# Designing a minibinder against the methyltransferase RsmD

## The starting design

The starting design is a 70-residue minibinder that lays two helices against its target, the 16S rRNA (guanine(966)-N(2))-methyltransferase RsmD from Candidatus Pelagibacteraceae.

Target sequence: MRIISGIKKGKKILLPDASITRPLKDNVKENIFNILTHNKQFKIIFENINVIDFFSGSGSFGIECLSRNAKKAYFVENNTKTQNTLYRNLSNNFPKEKYEISKKDFFKLDKTGLVQNYNPKLIFFDPPYAIKNFDEIYKFINSLNNIKDLILVLHIEKKRHIYFDNFKFNLEKIYGISKIIFLKN

Starting binder sequence: QSLEDMTAEELEREAERLDEELEPLVRAIRAAGGNTPATRRRKRRYRRTMIILVKVEDEQIDQAERAAQQ

Backbone model:
Amino acid sequence: MRIISGIKKGKKILLPDASITRPLKDNVKENIFNILTHNKQFKIIFENINVIDFFSGSGSFGIECLSRNAKKAYFVENNTKTQNTLYRNLSNNFPKEKYEISKKDFFKLDKTGLVQNYNPKLIFFDPPYAIKNFDEIYKFINSLNNIKDLILVLHIEKKRHIYFDNFKFNLEKIYGISKIIFLKN
Amino acid sequence: QSLEDMTAEELEREAERLDEELEPLVRAIRAAGGNTPATRRRKRRYRRTMIILVKVEDEQIDQAERAAQQ
């Protein structure tokens, strides 16, 4: 796993134990960032934005944003071994003012307060395929539909028939067994 | 019947049934492109069906975890 573009292009990202955390595959990440770079409705200027990486794992998504000159990235990961890998990846590549790590469970975190205070322009959701309470992730994503120009990116298994009915722009892409949903109002 | 009383085979069949209901609902909602009364009814049915499927999947996970602990 490596950084695709930006000031840290080509740097290796350490992977957590695959028995604990499923990594975001390089081809899936590449295709996500192609959309975020080129798609007329979802392209973004990474410079000076804040990013949130929910279920961050090794931090591959948020780290890619930082390499592309995002201002700051907030990582949420509650597995202790995965957190150690995440911290090593971040500290090896960026000064600590560029990132924050929450060790809290996504379902117990004050997510609404976090989004309001952090004012992100991009949020990534990469829950494990077999996560419980997915309906709460769905509900939280829908609750963000009132924030104009916020881009939400959700990674799920392609067999899931998930549709977010409250967003003006809704793009779905399939890459192998992965489904990526892009949302914006 | 409560989900916790269902067998693993019953849960799998129910999950497949719900997933088969979701696919045409999503397709119809996308095709309509608007917010008509018919589309709003389909969206509500979609949300209810999706939530039920999530609860079936949660019980499948709970059963697998209980089996692994025994």
């Amino acid at each position: 796993m490596r950084i695709i573009s930006g000031i840290k292009k080509g740097k290796k990202i350490l992977l957590p134990d695959a028995s604990i955390t499923r990594p975001l595959k390089d081809n899936v990440k590449e295709n996500i960032f192609n959309i975020l770079t080129h798609n007329k409705q979802f392209k973004i200027i990474f410079e000076n934005i804040n990013v949130i990486d929910f279920f961050s794992g090794s931090g591959s998504f948020g780290i890619e944003c930082l390499s592309r000159n995002a201002k700051k990235a907030y990582f949420v990961e509650n597995n202790t071994k995965t957190q150690n890998t995440l911290y090593r990846n971040l500290s090896n590549n960026f000064p600590k003012e560029k990132y924050e790590i929450s060790k809290k469970d996504f379902f117990k975190l004050d997510k609404t307060g976090l989004v309001q205070n952090y004012n992100p322009k991009l949020i990534f959701f990469d829950p494990p395929y077999a996560i419980k309470n997915f309906d709460e992730i769905y509900k939280f994503i829908n609750s963000l539909n009132n924030i104009k120009d916020l881009i939400l990116v959700l990674h799920i298994e392609k067999k899931r028939h998930i549709y977010f009915d409250n967003f003006k722009f809704n793009l779905e892409k399939i890459y192998g067994i992965s489904k990526i949903i892009f949302l914006k109002n | 019947q409560s989900l916790e009383d269902m067998t693993a085979e019953e849960l799998e069949r129910e999950a497949e049934r719900l997933d088969e209901e979701l696919e045409p609902l999503v397709r119809a909602i996308r095709a309509a492109g608007g917010n008509t009364p018919a589309t709003r009814r389909r969206k509500r049915r979609y949300r209810r069906t999706m939530i039920i499927l999530v609860k079936v999947e949660d019980e499948q996970i709970d059963q697998a975890e209980r089996a692994a602990q025994q």

All structures and binding outcomes here are predictions from modeled complexes, not measurements. Residues numbered up to 70 belong to the binder, and those numbered from 130 upward belong to the target.

The binder's first helix runs along a target loop containing His161 and Tyr163. The second helix reaches that loop too, then passes Tyr138 and Asp135 on a target helix and continues to the loop from Ala130 to Asn133. Salt bridges flank this packed center.

Each trial changes the best design so far, called the reference.

## Trial 1: Arg30 to Phe and Tyr46 to Glu

Arg30 packs against target Tyr163 and forms a salt bridge with Glu172. Tyr46 rests on target Tyr138, Ile162 and Tyr163, and hydrogen bonds to the backbone of His161 and Tyr163.

Predicted affinity after these changes is greatly reduced, and both are dropped. The model finds no reliable placement for the binder. Losing a salt bridge could be responsible, as could replacing a well-packed ring with a carboxylate.

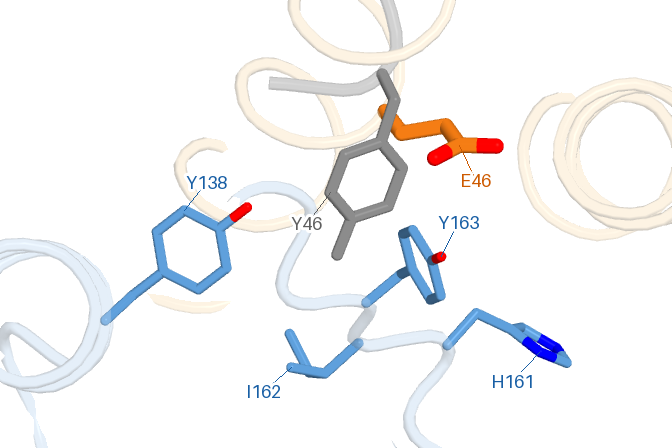
Tyr46 to Glu, overlaid on the reference pose near target Tyr138, Ile162 and Tyr163, with the old side chain gray, the new one orange and target residues blue. Throughout, dashed lines are the polar contacts of just the one model drawn; a bond that most other predictions lack is treated as absent in the text.

## Trial 2: Glu23 to Ser, Val26 to Ile and Ile51 to Arg

Glu23 lies against target His161 and Val26 against Tyr163, while Ile51 only grazes Asp135.

Computationally, this binder compares very unfavorably with the reference, which stays. Its position on the target is uncertain. Serine may be too short to cover the histidine, or isoleucine too bulky, but the three effects cannot be separated.

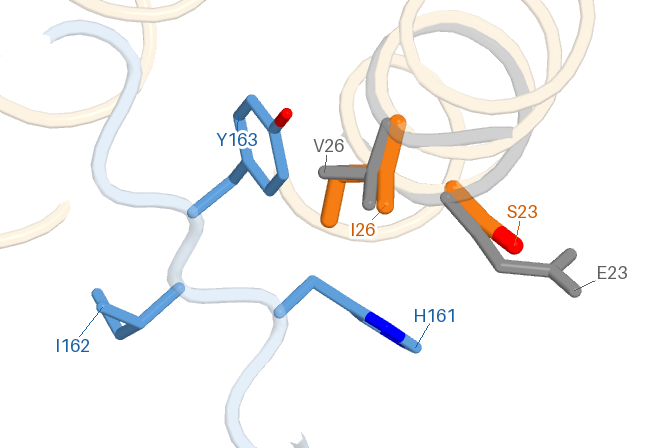
Val26 to Ile and Glu23 to Ser, overlaid on the reference pose near target His161, Ile162 and Tyr163.

## Trial 3: Val54 to Ile

Val54 sits against target Asn133, Phe134 and Asp135, where the loop enters the helix.

Carrying isoleucine, the binder is predicted to interact far more weakly than the reference, so valine stays. No dependable complex emerges. Isoleucine adds just one carbon, which suggests there is very little spare room here.

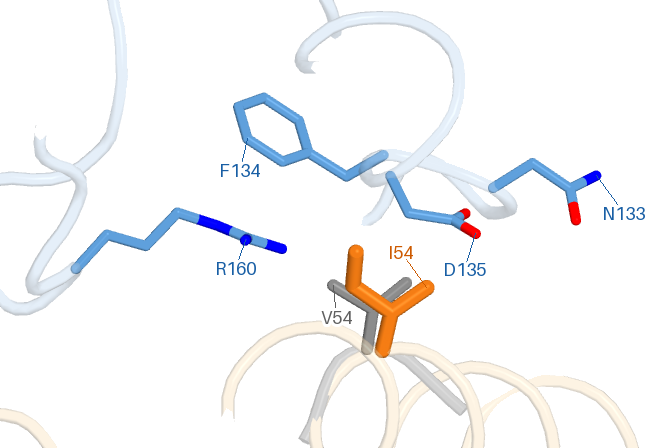
Val54 to Ile, overlaid on the reference pose beside target Asn133, Phe134 and Asp135.

## Trial 4: Lys43 to Met and Asp58 to Asn

Lys43 touches target Asp165. Asp58 packs on target Lys132 and hydrogen bonds to the backbone of Asn133, but lies close to the like charge of Asp135.

Predicted affinity is greatly improved, and this design becomes the reference. Met43 contacts both Tyr163 and Asp165. Asn58 keeps the aspartate's contacts and adds a hydrogen bond to Asn133. Elsewhere, Met50 trades Ile162 for Asp135, Ile61 gains Ile131, and Tyr46 loses its packing on Tyr163.

An amide plausibly suits position 58 because it preserves size and hydrogen bonding while removing repulsion. The methionine may also contribute.

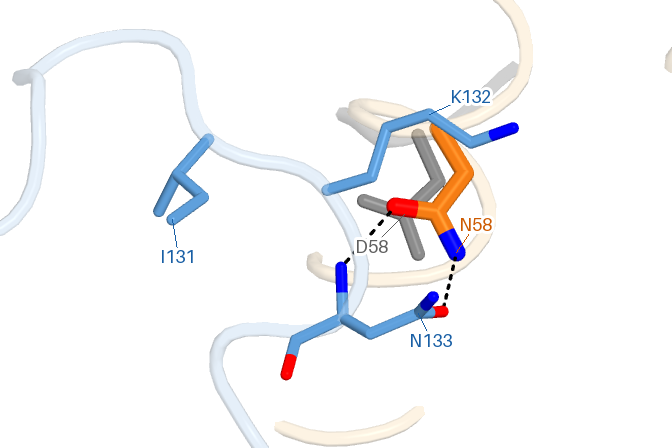
Asp58 to Asn beside target Ile131, Lys132 and Asn133.

## Trial 5: Tyr46 to Trp

Tyr46 now packs on target Tyr138 and His161, and retains both backbone hydrogen bonds.

In the model, the tryptophan variant binds comparably to the reference and is not adopted. Trp46 packs on Tyr138 and Ile162, keeping only the hydrogen bond to His161. Val26 moves to Ile162, and both it and Met43 lose Tyr163. The larger ring seems to fit, with gains and losses roughly canceling.

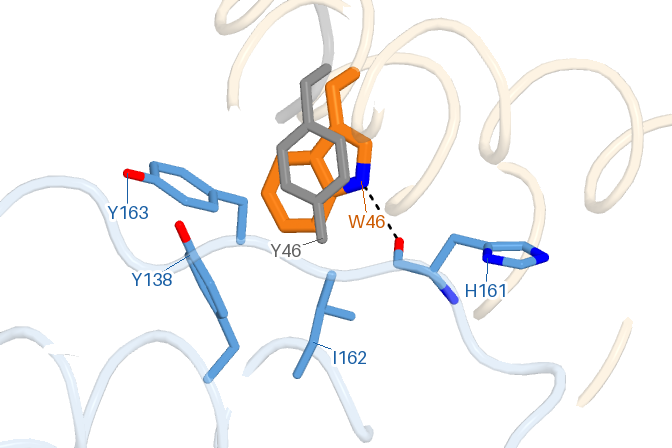
Tyr46 to Trp among target Tyr138, His161, Ile162 and Tyr163.

## Trial 6: Tyr46 to Ile, Glu57 to Val and Asn58 to Leu

Tyr46 supplies the ring against target Tyr138, Glu57 pairs with Arg160, and Asn58 hydrogen bonds to Asn133.

The modeled interaction is much weaker than that of the reference, and all three changes are discarded. The binder has no well-defined pose. These aliphatic side chains can form neither hydrogen bonds nor salt bridges, so several anchors probably disappear together.

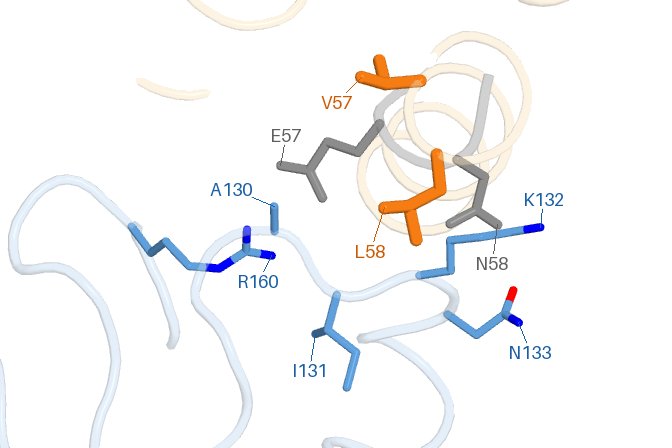
Asn58 to Leu and Glu57 to Val, overlaid on the reference pose near target Lys132, Asn133 and Arg160.

## Trial 7: Arg30 to Lys and Tyr46 to Trp

Arg30 lies on target Tyr163 and pairs with Glu172, while Tyr46 contacts Tyr138 and the loop around His161.

Predicted affinity is improved, and both changes enter the reference. Lys30 keeps the packing and the salt bridge, and Trp46 produces the same rearrangement as in trial 5. Since tryptophan alone makes little difference, lysine appears to supply the gain, at least alongside it. The contacts do not explain why.

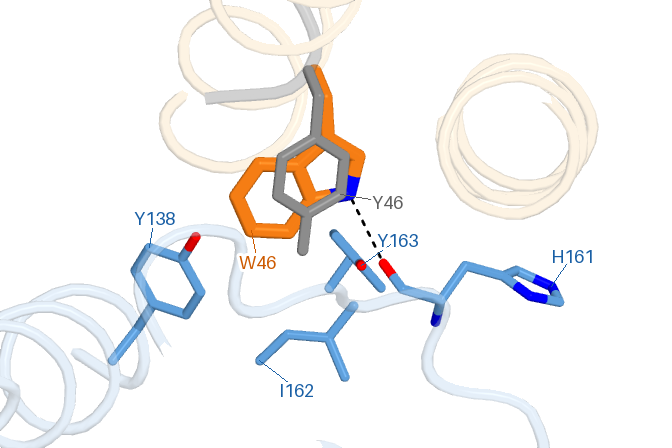
Tyr46 to Trp with target Tyr138, His161, Ile162 and Tyr163.

## Trial 8: Glu57 to Leu, Asn58 to Pro and Ile61 to Thr

Glu57 pairs with target Arg160, Asn58 bonds to Asn133, and Ile61 covers Ala130, Ile131 and Lys132.

Computationally, this variant binds far less favorably than the reference and is set aside. It cannot be placed with confidence. Proline lacks a backbone NH and may distort the helix, while the other changes remove a charge and shrink a hydrophobic surface. Any of these could matter.

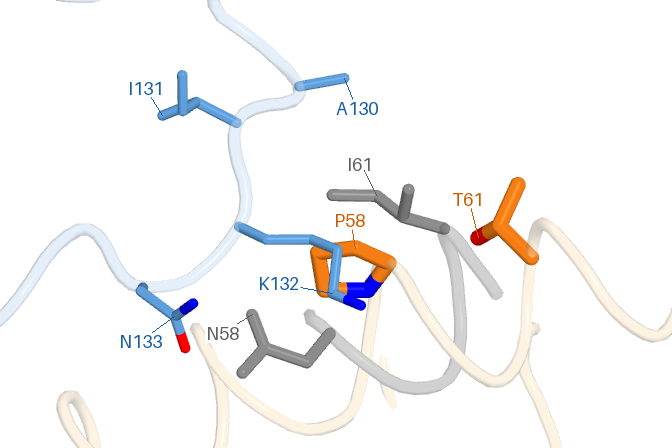
Asn58 to Pro and Ile61 to Thr, overlaid on the reference pose along target Ala130 to Asn133.

## Trial 9: Met43 to Lys and Met50 to Leu

Met43 touches target Asp165, and Met50 lies across Asp135 and Tyr138.

With this pair, the binder is expected to interact much more weakly, so the reference stands. The modeled arrangement is unreliable. Lysine occupies position 43 in the starting design, which puts more suspicion on Leu50. Its branched side chain may not follow the surface as flexible methionine does, though it is not tested alone.

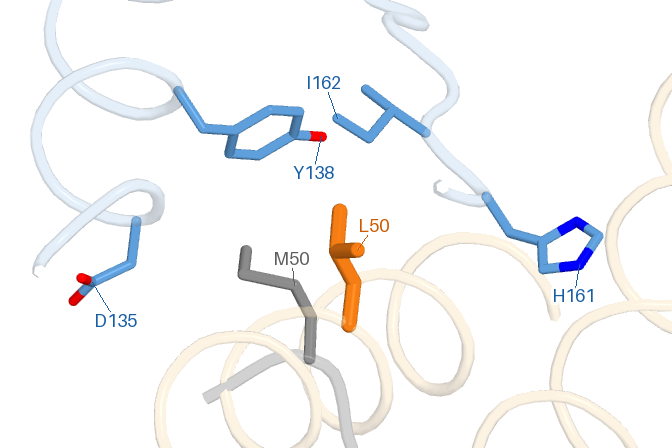
Met50 to Leu near target Asp135, Tyr138 and Ile162.

## Trial 10: Asn58 to His

Asn58 rests on target Lys132 and hydrogen bonds to Asn133, including its backbone.

Predicted affinity falls sharply, and asparagine is retained. No trustworthy pose is found. Histidine can hydrogen bond, but its ring is larger and positions its nitrogens differently. The site probably requires a particular geometry as well as polarity.

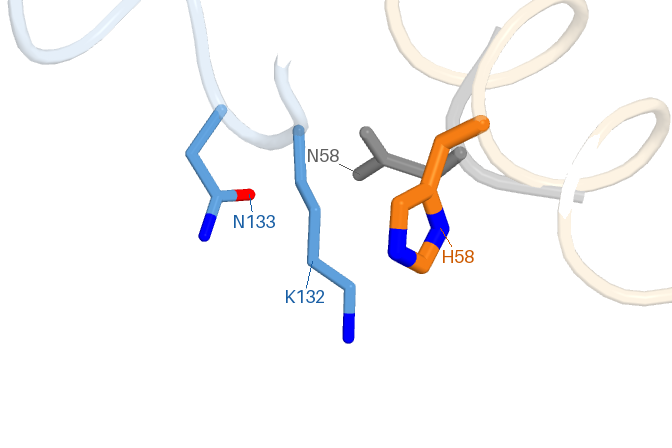
Asn58 to His beside target Lys132 and Asn133.

## Trial 11: Trp46 to Phe

Trp46 packs on target Tyr138 and Ile162 and hydrogen bonds to the backbone of His161.

The phenylalanine variant compares favorably in the model and becomes the reference. Phe46 keeps both packing contacts without the hydrogen bond, and neighboring Arg47 gains contact with Tyr138. The hydrogen bond therefore looks dispensable. What the position seems to need is an aromatic ring, and a compact one may fit more easily.

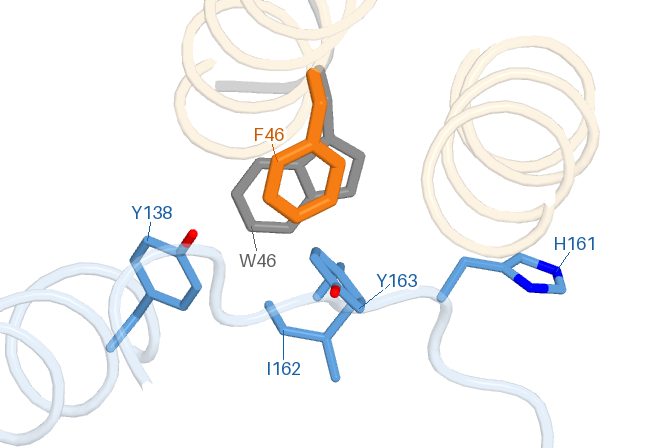
Trp46 to Phe among target Tyr138, His161, Ile162 and Tyr163.

## Trial 12: Glu57 to Met

Glu57 forms a salt bridge with target Arg160.

Carrying methionine, the binder has a far weaker predicted interaction, and the change is rejected. The model does not settle on a pose. Methionine offers similar reach without the charge, so the salt bridge is probably important. This also fits trials 6 and 8, which both put a nonpolar residue here.

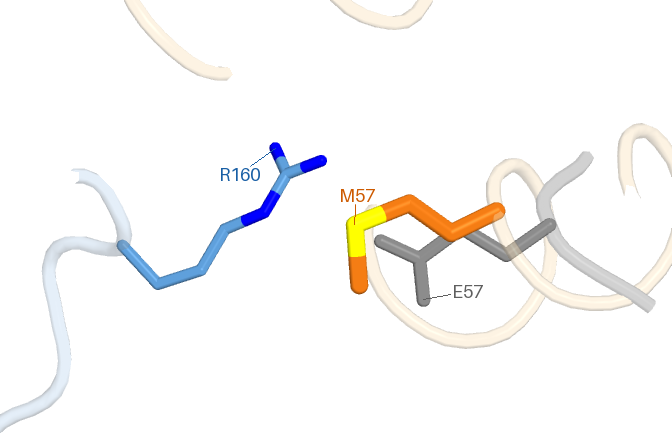
Glu57 to Met next to target Arg160.

## Trial 13: Asp19 to Tyr

In the reference, Asp19 makes only glancing contact with target His161.

Predicted affinity is essentially unchanged, so aspartate stays. Tyr19 packs against target Lys159. An aromatic ring can lie along a lysine's hydrocarbon chain, but this contact at the rim apparently adds little.

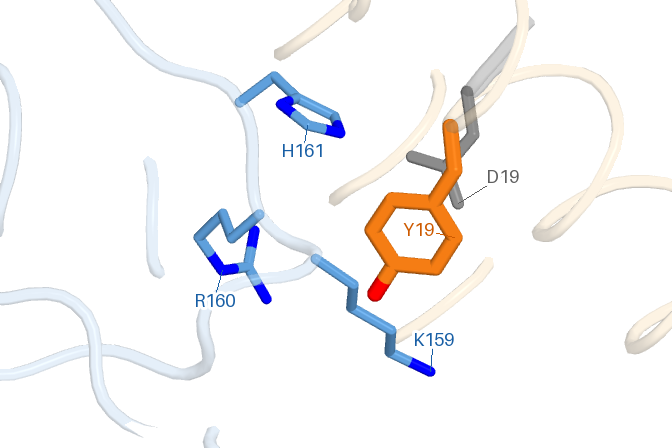
Asp19 to Tyr near target Lys159, Arg160 and His161.

## Trial 14: Glu23 to Asp and Arg47 to Phe

Glu23 lies against target His161. Arg47 packs on target Tyr138 and pairs with Asp165.

Computed binding is much less favorable than for the reference, and neither change is kept. The binder shifts on the target. Asp23 still touches His161, while Phe47 packs on Tyr138 and Lys139 with no salt bridge. The shorter acid or the new ring may draw the helices out of position.

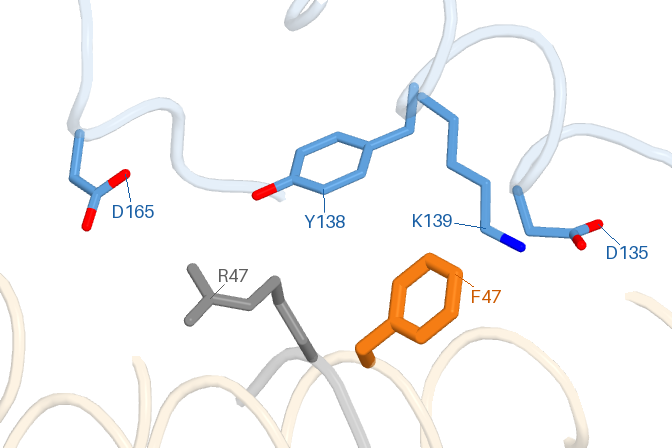
Arg47 to Phe near target Tyr138, Lys139 and Asp165.

## Trial 15: Glu23 to Lys and Asp62 to Glu

Glu23 contacts target His161, and Asp62 forms a salt bridge with Lys132.

The predicted interaction is far weaker, leaving the reference in place. Glu62 keeps the salt bridge and adds packing on Lys132, but Lys23 leaves His161 and just brushes Tyr163. As the binder shifts, Asp19 gains contacts with His161 and Tyr163, Val26 loses His161 and Ile162, and Ile29 loses Tyr163. The losses cluster on the first helix, which suggests the charge reversal at 23 without isolating it.

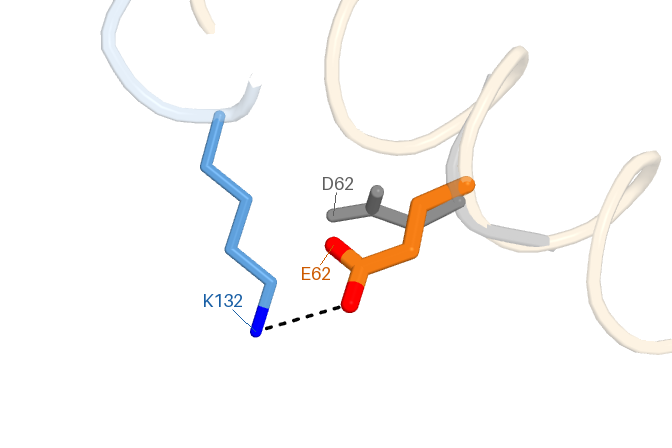
Asp62 to Glu beside target Lys132, with the old binder overlaid on the new pose.

## Trial 16: Asp19 to Tyr, Met43 to Lys and Arg47 to Asp

Asp19 skims target His161. Met43 now touches Tyr163 and Asp165, and Arg47 packs on Tyr138 while pairing with Asp165.

Predicted affinity is improved, and all three changes pass into the reference. Tyr19 packs on Lys159 and Arg160. Lys43 keeps Tyr163 and takes over the salt bridge to Asp165, while Asp47 makes no lasting target contact. Phe46 gains Tyr163, and target Phe134 now touches Met50 instead of Val54.

Tyr19 alone is neutral, so the gain probably involves positions 43 and 47, although their shares are unknown. The acidic Asp165 can evidently find a partner at either position. The result also strengthens the suspicion of Leu50 in trial 9.

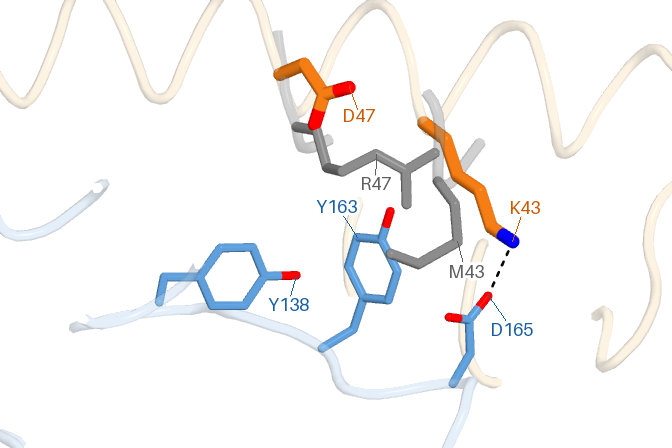
Met43 to Lys and Arg47 to Asp near target Tyr138, Tyr163 and Asp165.

## Trial 17: Val26 to Met

Val26 nestles against target His161 and Ile162.

Computationally, the methionine variant binds far worse than the reference, so valine remains. Its placement is unresolved. A longer side chain probably crowds the target loop, which would also fit the isoleucine in trial 2.

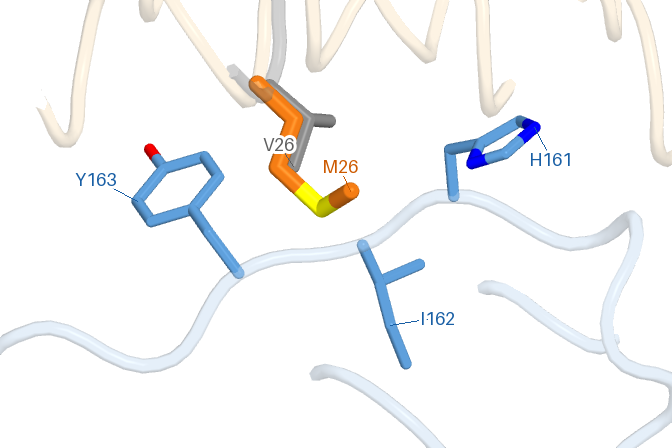
Val26 to Met, overlaid on the reference pose near target His161, Ile162 and Tyr163.

## Trial 18: Leu22 to Phe and Glu23 to Phe

Leu22 lightly touches target His161, and Glu23 packs against it.

With both rings, the modeled interaction is much weaker, and the pair is dropped. No convincing complex forms. Added bulk may obstruct the loop, or losing the acid may be costly beside target Lys159 and Arg160.

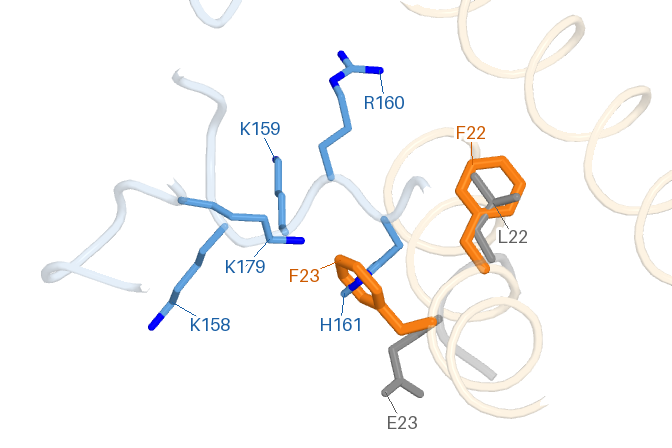
Glu23 to Phe and Leu22 to Phe, overlaid on the reference pose near target Lys159, Arg160 and His161.

## The final design

The best design overall comes from trial 16. Its interface is modeled with confidence, and it is predicted to bind far better than the start. It carries Asp19 to Tyr, Arg30 to Lys, Tyr46 to Phe, Arg47 to Asp and Asp58 to Asn, with position 43 back at lysine.

Final binder sequence: QSLEDMTAEELEREAERLYEELEPLVRAIKAAGGNTPATRRRKRRFDRTMIILVKVENEQIDQAERAAQQ

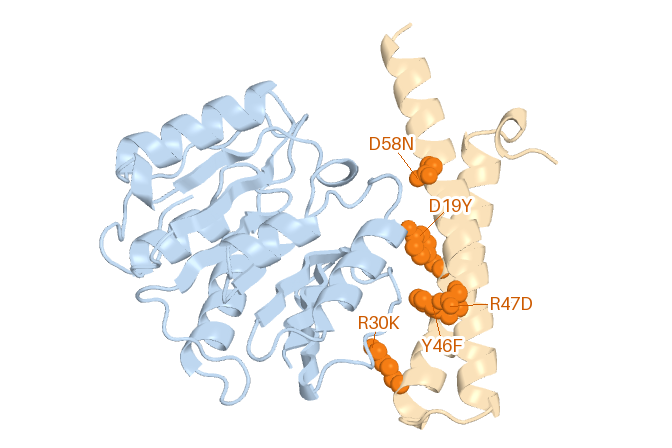
The whole final complex, with the target pale blue, the binder pale orange and side chains that differ from the start as orange spheres.

## What this target wants from a binder

At the center, the predictions favor an aromatic ring at binder position 46, preferably phenylalanine, against target Tyr138, Ile162 and Tyr163. Around it they favor small valines at 26 and 54 and, less certainly, flexible methionine at 50. Ile29 and Ile61 extend the packing to target Tyr163 and the Ala130 to Lys132 stretch.

The favored polar contacts are specific. Asn58 offers a small, neutral amide to target Asn133 without repelling Asp135. Binder Glu57 and Asp62 meet target Arg160 and Lys132, while binder Lys30 and Lys43 meet target Glu172 and Asp165. Lys43 is favored in combination with Asp47 and Tyr19.

The predictions argue against enlarging either valine, removing the acid at 57, or putting histidine at 58. Nonaromatic residues at 46 and replacements for Glu23 against target His161 also fare poorly, though they are only tested alongside other changes. Across this site, the models favor close fit and matched charge over added hydrophobic bulk.